Client: A leucine forms the very tip of this target, an HTH tetR-type domain-containing protein from Pseudomonadota, and my nanobody is modelled against it.

The target sequence: MSKVEQNREKKKQVILVAAKNAFLSEGYTAASMDSIAAEAKITKQTLYRYFPSKFNLFQSTLAKLGEGFNERYLQHLSQKDTHDALIAFAKEFMQFHLSGEHIATQRLLIAEVNQSPEIIESFMEMSSDSTSRALHVFFAERFDLVNPETKIDLWLGMLLAPRAKALLGMPTLNSEQIEKHVIEATELLLAGICESTTL

The starting nanobody: QVQLVESGGALVQPGGSLRLSCAASGFTLGLFLMRWYRQAPGKEREWVAGIIGRRSRTSYEDSVKGRFTISRDDARNTVYLQMNSLKPEDTAVYYCAKPIYFKKNSSNGYWGQGTQVTVSS

The predicted pose of the binder on its target:
């Protein structure tokens, strides 16, 4: 990457941080391109040169927020031992989905669902399909299951159960509570697999 | 280091009973799937029984159902195979396994060295 490209990328990142803070605190509709530009220490004209619209800036902010997290928890599925892989995936999956930034993003999307459905579509497109595909491949490889999809969905539902309370402003789980939750949810999954298939 | 040590194999007469033990070290049985396999002379290794979870969910190969019982003792970190109504066709080396993959035909896992069970008159 050239020096010029490095400086341009650095400025994009400063803009994205300012935009993130504005969107998560004020919401998409209310967030001001003027105040984002001011926070990033640039003109409004310069901001539009990097990001042609508020929607484009928002999409880029969402992409930045999700960057790397899917790779991290999906990497655990490469572990040799099936139990260790499931536990490691589930811990990091829960940590991401209970994080302050994820919760703030979910609240923003809920608040905008009627006004800006295109924002919801953008988020859904970025966040879910690769995880479901990776889990389906993993379960097909590691288990004698014909149709693992429903068991996977139920397991993910159990892992995400604490998120509803977090969205309502209740305290999130700490690391010890996450570990206990992961172990119990995974034991229920594996017991259910054993009842429907041979061990 | 995961280690599995089988014991209890013996020569018994048809209709007899025998209890095999698999002492596990290097991990706690807890959540993990544990299995017994057997290999008769000149045959491929075959799955016999499996046990998983704290509620000790179990599964058996059809030819041993009702005769064999897999169990575990978490305090001793040991898996058992109680074999009743033994038949000459049960003659094999019996292996305890901690599978890495849950497919029963996969050899991917940790294995003990085996214990010989011989059923003959």
């Amino acid at each position: 990457m050239s020096k010029v490209e490095q400086n341009r990328e650095k400025k994009k990142q400063v803009i994205l941080v300012a935009a993130k803070n504005a969107f998560l605190s004020e919401g998409y509709t209310a967030a001001s391109m003027d105040s984002i530009a001011a926070e990033a220490k640039i003109t409004k004209q310069t901001l539009y040169r990097y990001f042609p619209s508020k929607f484009n800036l928002f999409q880029s902010t969402l992409a930045k927020l999700g960057e790397g997290f899917n790779e991290r928890y999906l990497q655990h599925l490469s572990q040799k031992d099936t139990h260790d892989a499931l536990i490691a995936f589930a811990k990091e999956f829960m940590q991401f989905h209970l994080s302050g930034e994820h919760i703030a993003t979910q609240r923003l999307l809920i608040a905008e669902v009627n006004q800006s459905p295109e924002i919801i579509e953008s988020f859904m497109e970025m966040s879910s399909d690769s995880t479901s595909r990776a889990l389906h491949v993993f379960f097909a490889e590691r288990f004698d299951l014909v149709n693992p999809e429903t068991k996977i969905d139920l397991w993910l539902g159990m892992l995400l159960a604490p998120r509803a309370k977090a969205l309502l402003g209740m305290p999130t789980l700490n690391s010890e509570q996450i570990e206990k939750h992961v172990i119990e949810a995974t034991e229920l999954l594996l017991a259910g697999i054993c009842e429907s298939t041979t061990l | 280091q995961v280690q599995l040590v089988e014991s209890g194999g013996a020569l018994v007469q048809p209709g007899g009973s025998l209890r095999l033990s698999c002492a596990a070290s290097g991990f706690t049985l807890g959540l993990f799937l544990m299995r017994w396999y057997r290999q008769a002379p000149g045959k491929e290794r075959e799955w016999v029984a499996g046990i998983i979870g704290r509620r000790s969910r179990t599964s058996y190969e059809d030819s041993v159902k009702g005769r064999f019982t897999i169990s575990r003792d978490d305090a001793r970190n040991t898996v058992y195979l109680q074999m009743n109504s033994l038949k000459p066709e049960d003659t094999a080396v019996y292996y305890c396994a901690k599978p890495i993959y849950f497919k029963k035909n996969s050899s991917n896992g940790y294995w003990g060295q085996g214990t010989q069970v011989t059923v003959s008159s």

Consultant: That leucine is target L199, at a site of helices and loops rich in acidic residues. Every complex here is a computed model, and every outcome a prediction, not a measurement.

Client: In the binder's CDR3, F102 rests against target T82, F143 and L190 and pairs with the R142 backbone. What about F to I at position 102?

Consultant: It is predicted to destabilize the complex greatly. No reliable pose emerges, but isoleucine probably cannot fill the ring's space.

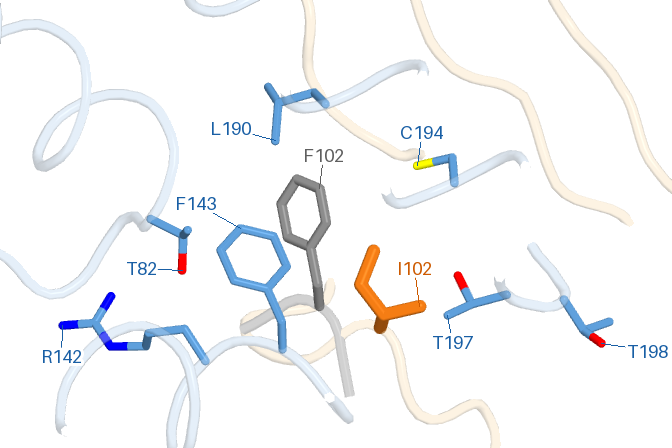
F to I at position 102, with the old side chain gray, the new one orange, and target residues including T82, F143 and L190 blue. These views use one predicted model apiece and draw its polar contacts as dashes; the description keeps to bonds found in a majority of the models.

Client: And F to T at position 102, replacing the same ring?

Consultant: Predicted affinity decreases sharply, and the pose is uncertain. Small, polar threonine seems ill suited to these largely hydrophobic neighbours.

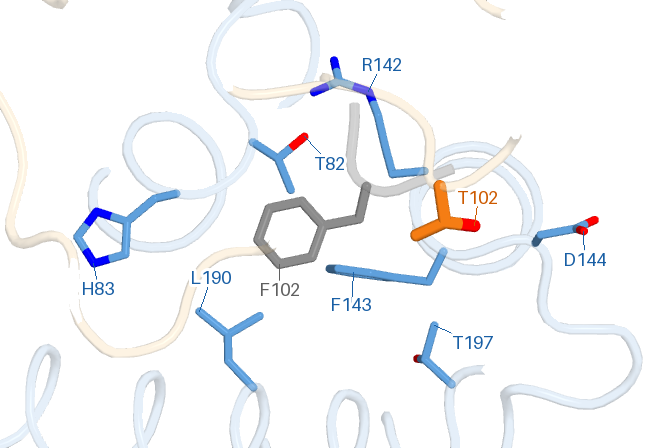
F to T at position 102, near target T82, F143 and L190.

Client: In CDR1, binder L33 touches target L199. How does L to T at position 33 fare?

Consultant: It is far inferior by the score. The new contacts are unclear, though losing a leucine-to-leucine contact is a plausible cost.

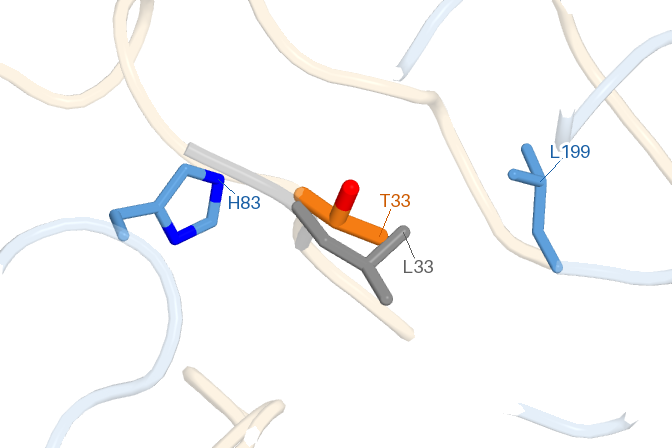
L to T at position 33, overlaid on the earlier pose beside target H83 and L199.

Client: What about L to A at position 33, facing the same leucine?

Consultant: That is predicted to be damaging, with no dependable pose. Alanine is nonpolar but probably too short.

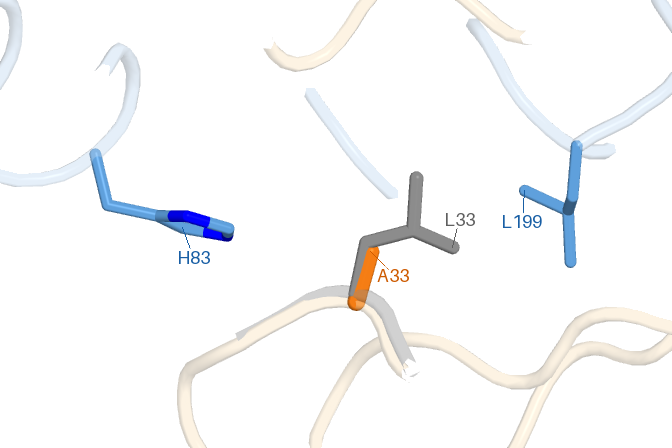
L to A at position 33, overlaid on the earlier pose beside target H83 and L199.

Client: In CDR2, binder R54 forms a salt bridge with target E187. What does R to N at position 54 do?

Consultant: Predicted affinity decreases. The pose is unresolved, but a short, neutral amide presumably forfeits that attraction.

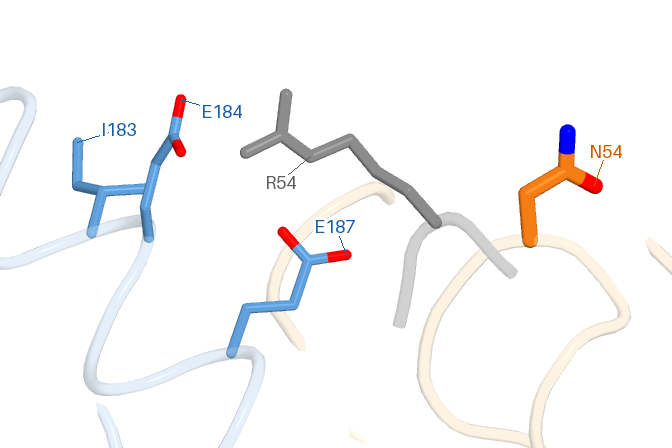
R to N at position 54, overlaid on the earlier pose near target E184 and E187.

Client: Binder F32, in CDR1, leans on target H83. And F to M at position 32?

Consultant: It is predicted to be tolerated, without gain, so the parent, meaning the best design so far, stays. Methionine still meets H83, suggesting that contact needs no ring, while binder R54 loses its packing against target E187.

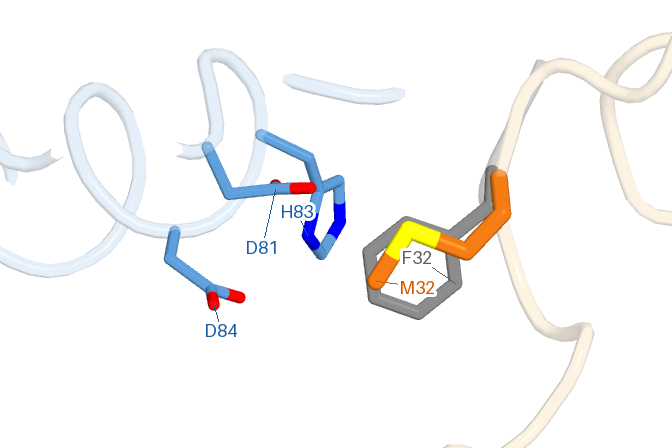
F to M at position 32, with target D81, H83 and D84.

Client: Binder G53, in CDR2, has no steady target contact. What about G to Y at position 53?

Consultant: It is predicted to destabilize the complex. No trustworthy pose results; perhaps the loop needs glycine's flexibility or small size.

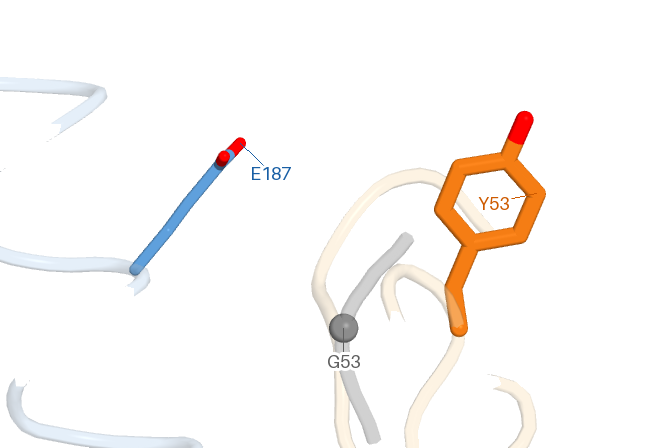
G to Y at position 53, near target E187.

Client: Binder R57, also in CDR2, makes a salt bridge with target E195. How does R to Y at position 57 compare?

Consultant: Predicted affinity increases, and this becomes the parent. Tyrosine lies against target E187 and A191, and binder L31 reaches target I183. The ring may suit this helix surface well enough to offset losing the salt bridge, binder W47's hydrogen bond to target L199, and binder R54's packing against target E187.

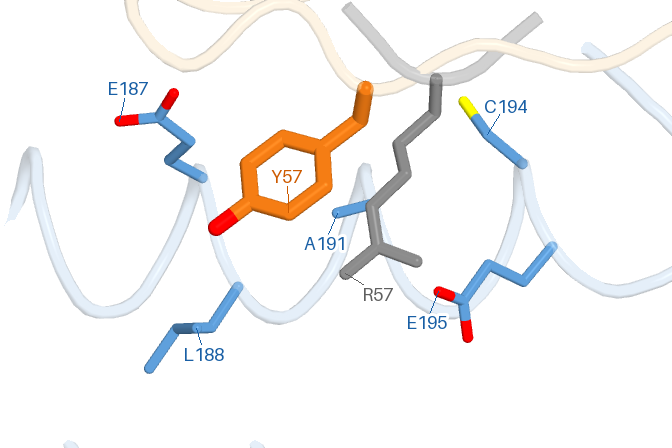
R to Y at position 57, with target E187, A191 and E195.

Client: Binder G53 now grazes target E187. What about G to N at position 53?

Consultant: It is predicted to be very damaging, leaving the pose in doubt. Asparagine is smaller than tyrosine, so backbone shape may matter more than bulk.

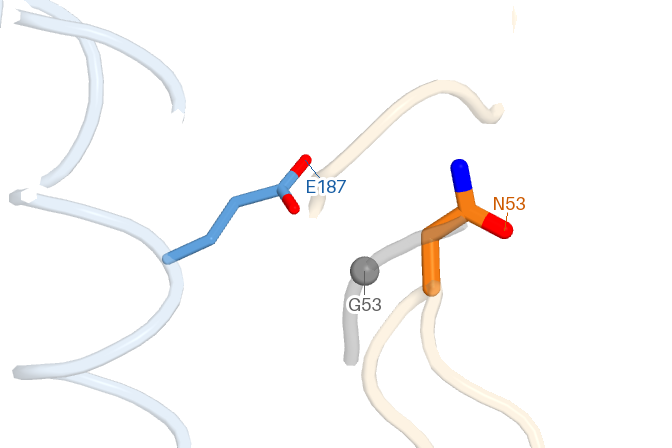
G to N at position 53, near target E187.

Client: In CDR3, binder Y101 lies along target E141 and R142, hydrogen bonding to E141. And Y to R at position 101?

Consultant: Predicted affinity decreases steeply. Without a reliable pose, repulsion from target R142 is only a possibility.

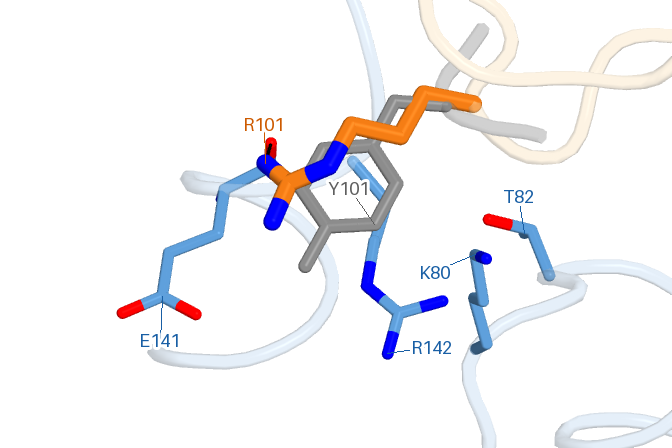
Y to R at position 101, beside target E141 and R142.

Client: Binder G50, in CDR2, makes no consistent contact. What follows from G to M at position 50?

Consultant: It is inferior by the score. Methionine reaches target C194, and binder K103 gains packing against target R142, so the contacts do not explain the decline.

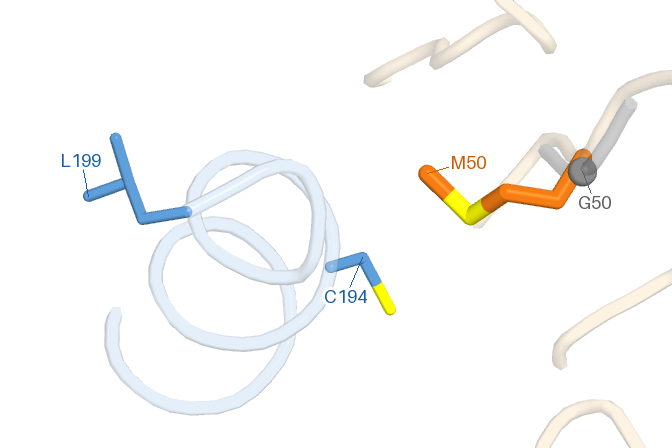
G to M at position 50, with target C194 and L199.

Client: Binder K103, in CDR3, hydrogen bonds to the backbone of target A140 and R142 and touches F143 and D144. What about K to N at position 103?

Consultant: It is predicted to destabilize the complex severely, with no clear pose. Asparagine may lack the reach to span that stretch.

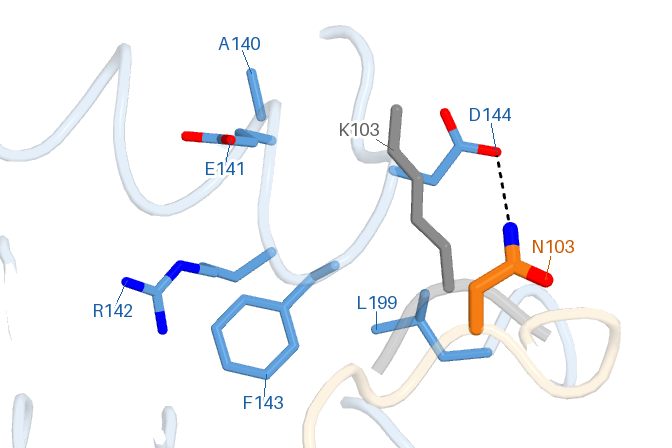
K to N at position 103, alongside target A140 through D144.

Client: Back at binder F32, against target H83, how does F to Y at position 32 fare?

Consultant: It is predicted to be advantageous and joins Y57 in the parent. The ring keeps its H83 contact, while the added hydroxyl hydrogen bonds to target D84, the likely source of the gain.

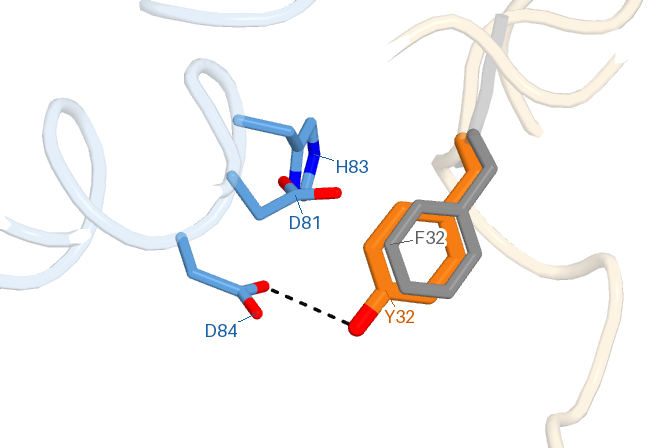
F to Y at position 32, with target H83 and D84.

Client: Binder F102 still sits among target T82, F143 and L190. And F to V at position 102?

Consultant: It is far inferior by the score. Valine keeps the F143 contact and the backbone bond to target R142 but loses T82 and L190. All three replacements point to a need for a large ring.

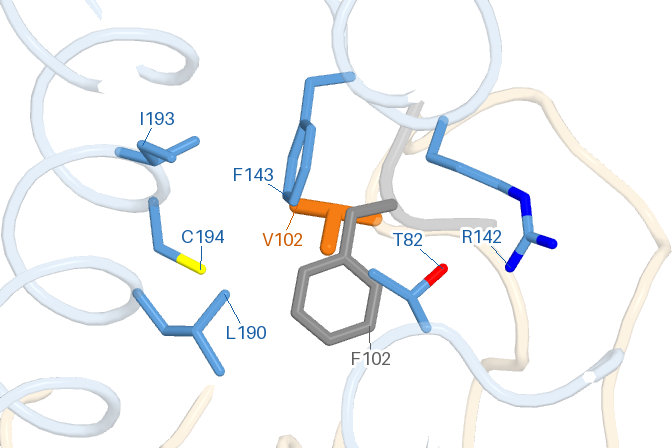
F to V at position 102, near target T82, F143 and L190.

Client: Binder Y101 rests on target E141 and R142. What does Y to G at position 101 do?

Consultant: Predicted affinity decreases. Glycine only brushes target T82, and despite some new contacts elsewhere, binder F102 and K103 lose their backbone bonds to target R142. K103 also loses its bond to target A140. Tyrosine may help hold the loop in register.

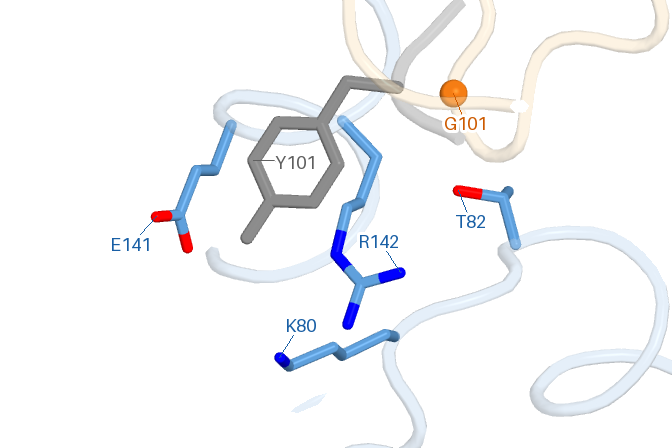
Y to G at position 101, with target T82, E141 and R142.

Client: In this parent, binder L33 touches target C194. What about L to Y at position 33?

Consultant: It is predicted to be damaging. Tyrosine still meets C194, while binder L31 trades packing against target H83 for a backbone hydrogen bond. Given the smaller replacements' results, leucine's size and nonpolar character may fit best.

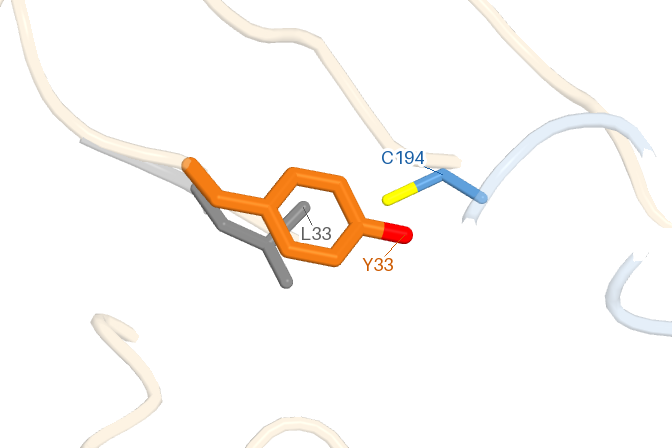
L to Y at position 33, beside target C194.

Client: And Y to R at position 101 in this parent, where tyrosine lies against target E141 and R142?

Consultant: This trial is again far inferior by the score. Arginine bonds to the E141 backbone and touches R142, but brings two positive charges close, which probably outweighs those contacts.

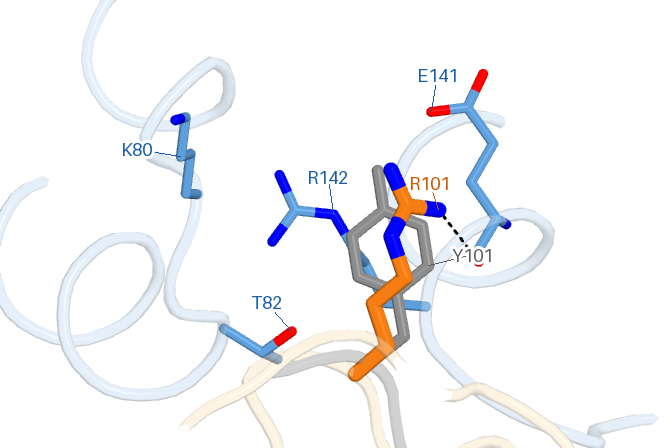
Y to R at position 101, near target E141 and R142.

Client: Binder I100, in CDR3, touches target K80 and hydrogen bonds through its backbone to T82. What about I to F at position 100?

Consultant: It is predicted to stabilize the complex and is carried forward. Phenylalanine keeps those contacts and adds target D81. Binder L31, I52 and K103 gain packing against target E187, C194 and E141 respectively, while binder L33 leaves C194. The broader side chain may seat the nanobody more snugly.

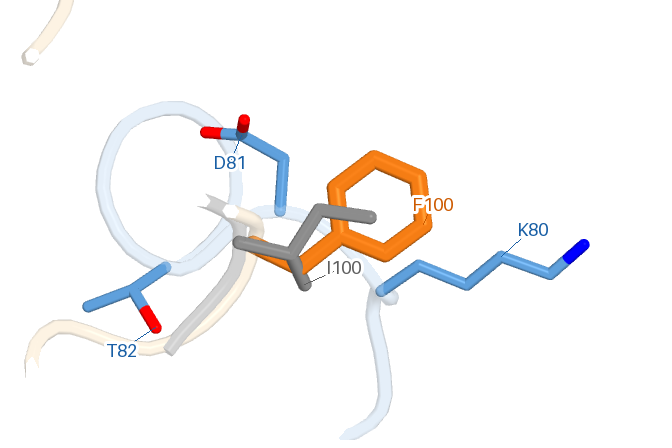
I to F at position 100, with target K80, D81 and T82.

Client: Which design ranks highest overall?

Consultant: The one carrying Y32, Y57 and F100. It is far superior to the start by the score, and its interface is predicted with moderate confidence.

Its sequence: QVQLVESGGALVQPGGSLRLSCAASGFTLGLYLMRWYRQAPGKEREWVAGIIGRRSYTSYEDSVKGRFTISRDDARNTVYLQMNSLKPEDTAVYYCAKPFYFKKNSSNGYWGQGTQVTVSS

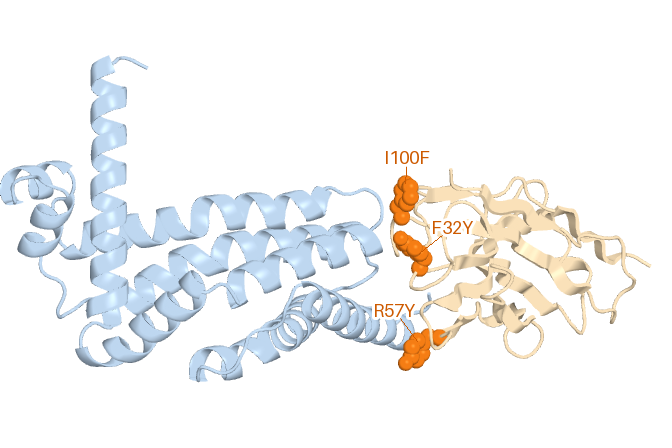
The whole final complex, with the target pale blue, the binder pale orange and side chains differing from the start as orange spheres.

Client: So what does this target want from a binder?

Consultant: The predictions favor a CDR3 whose backbone pairs with target T82 and R142, with aromatic rings at binder positions 100 to 102 and a long lysine at 103. Binder F102, against target T82, F143 and L190, appears especially important.

Elsewhere on the binder, they favor tyrosine at 32 to bond with target D84, leucine at 33 beside target L199, arginine at 54 facing target E184 and E187, and tyrosine at 57 against target A191. Binder R35, W47, I52 and S59 also hold the target's terminal leucine in the model, though no trial tests them.

The predictions argue against shrinking binder residues 101 to 103, placing a positive charge at 101, removing the charge at 54, making 33 much smaller or larger, and replacing the glycines at 50 and 53.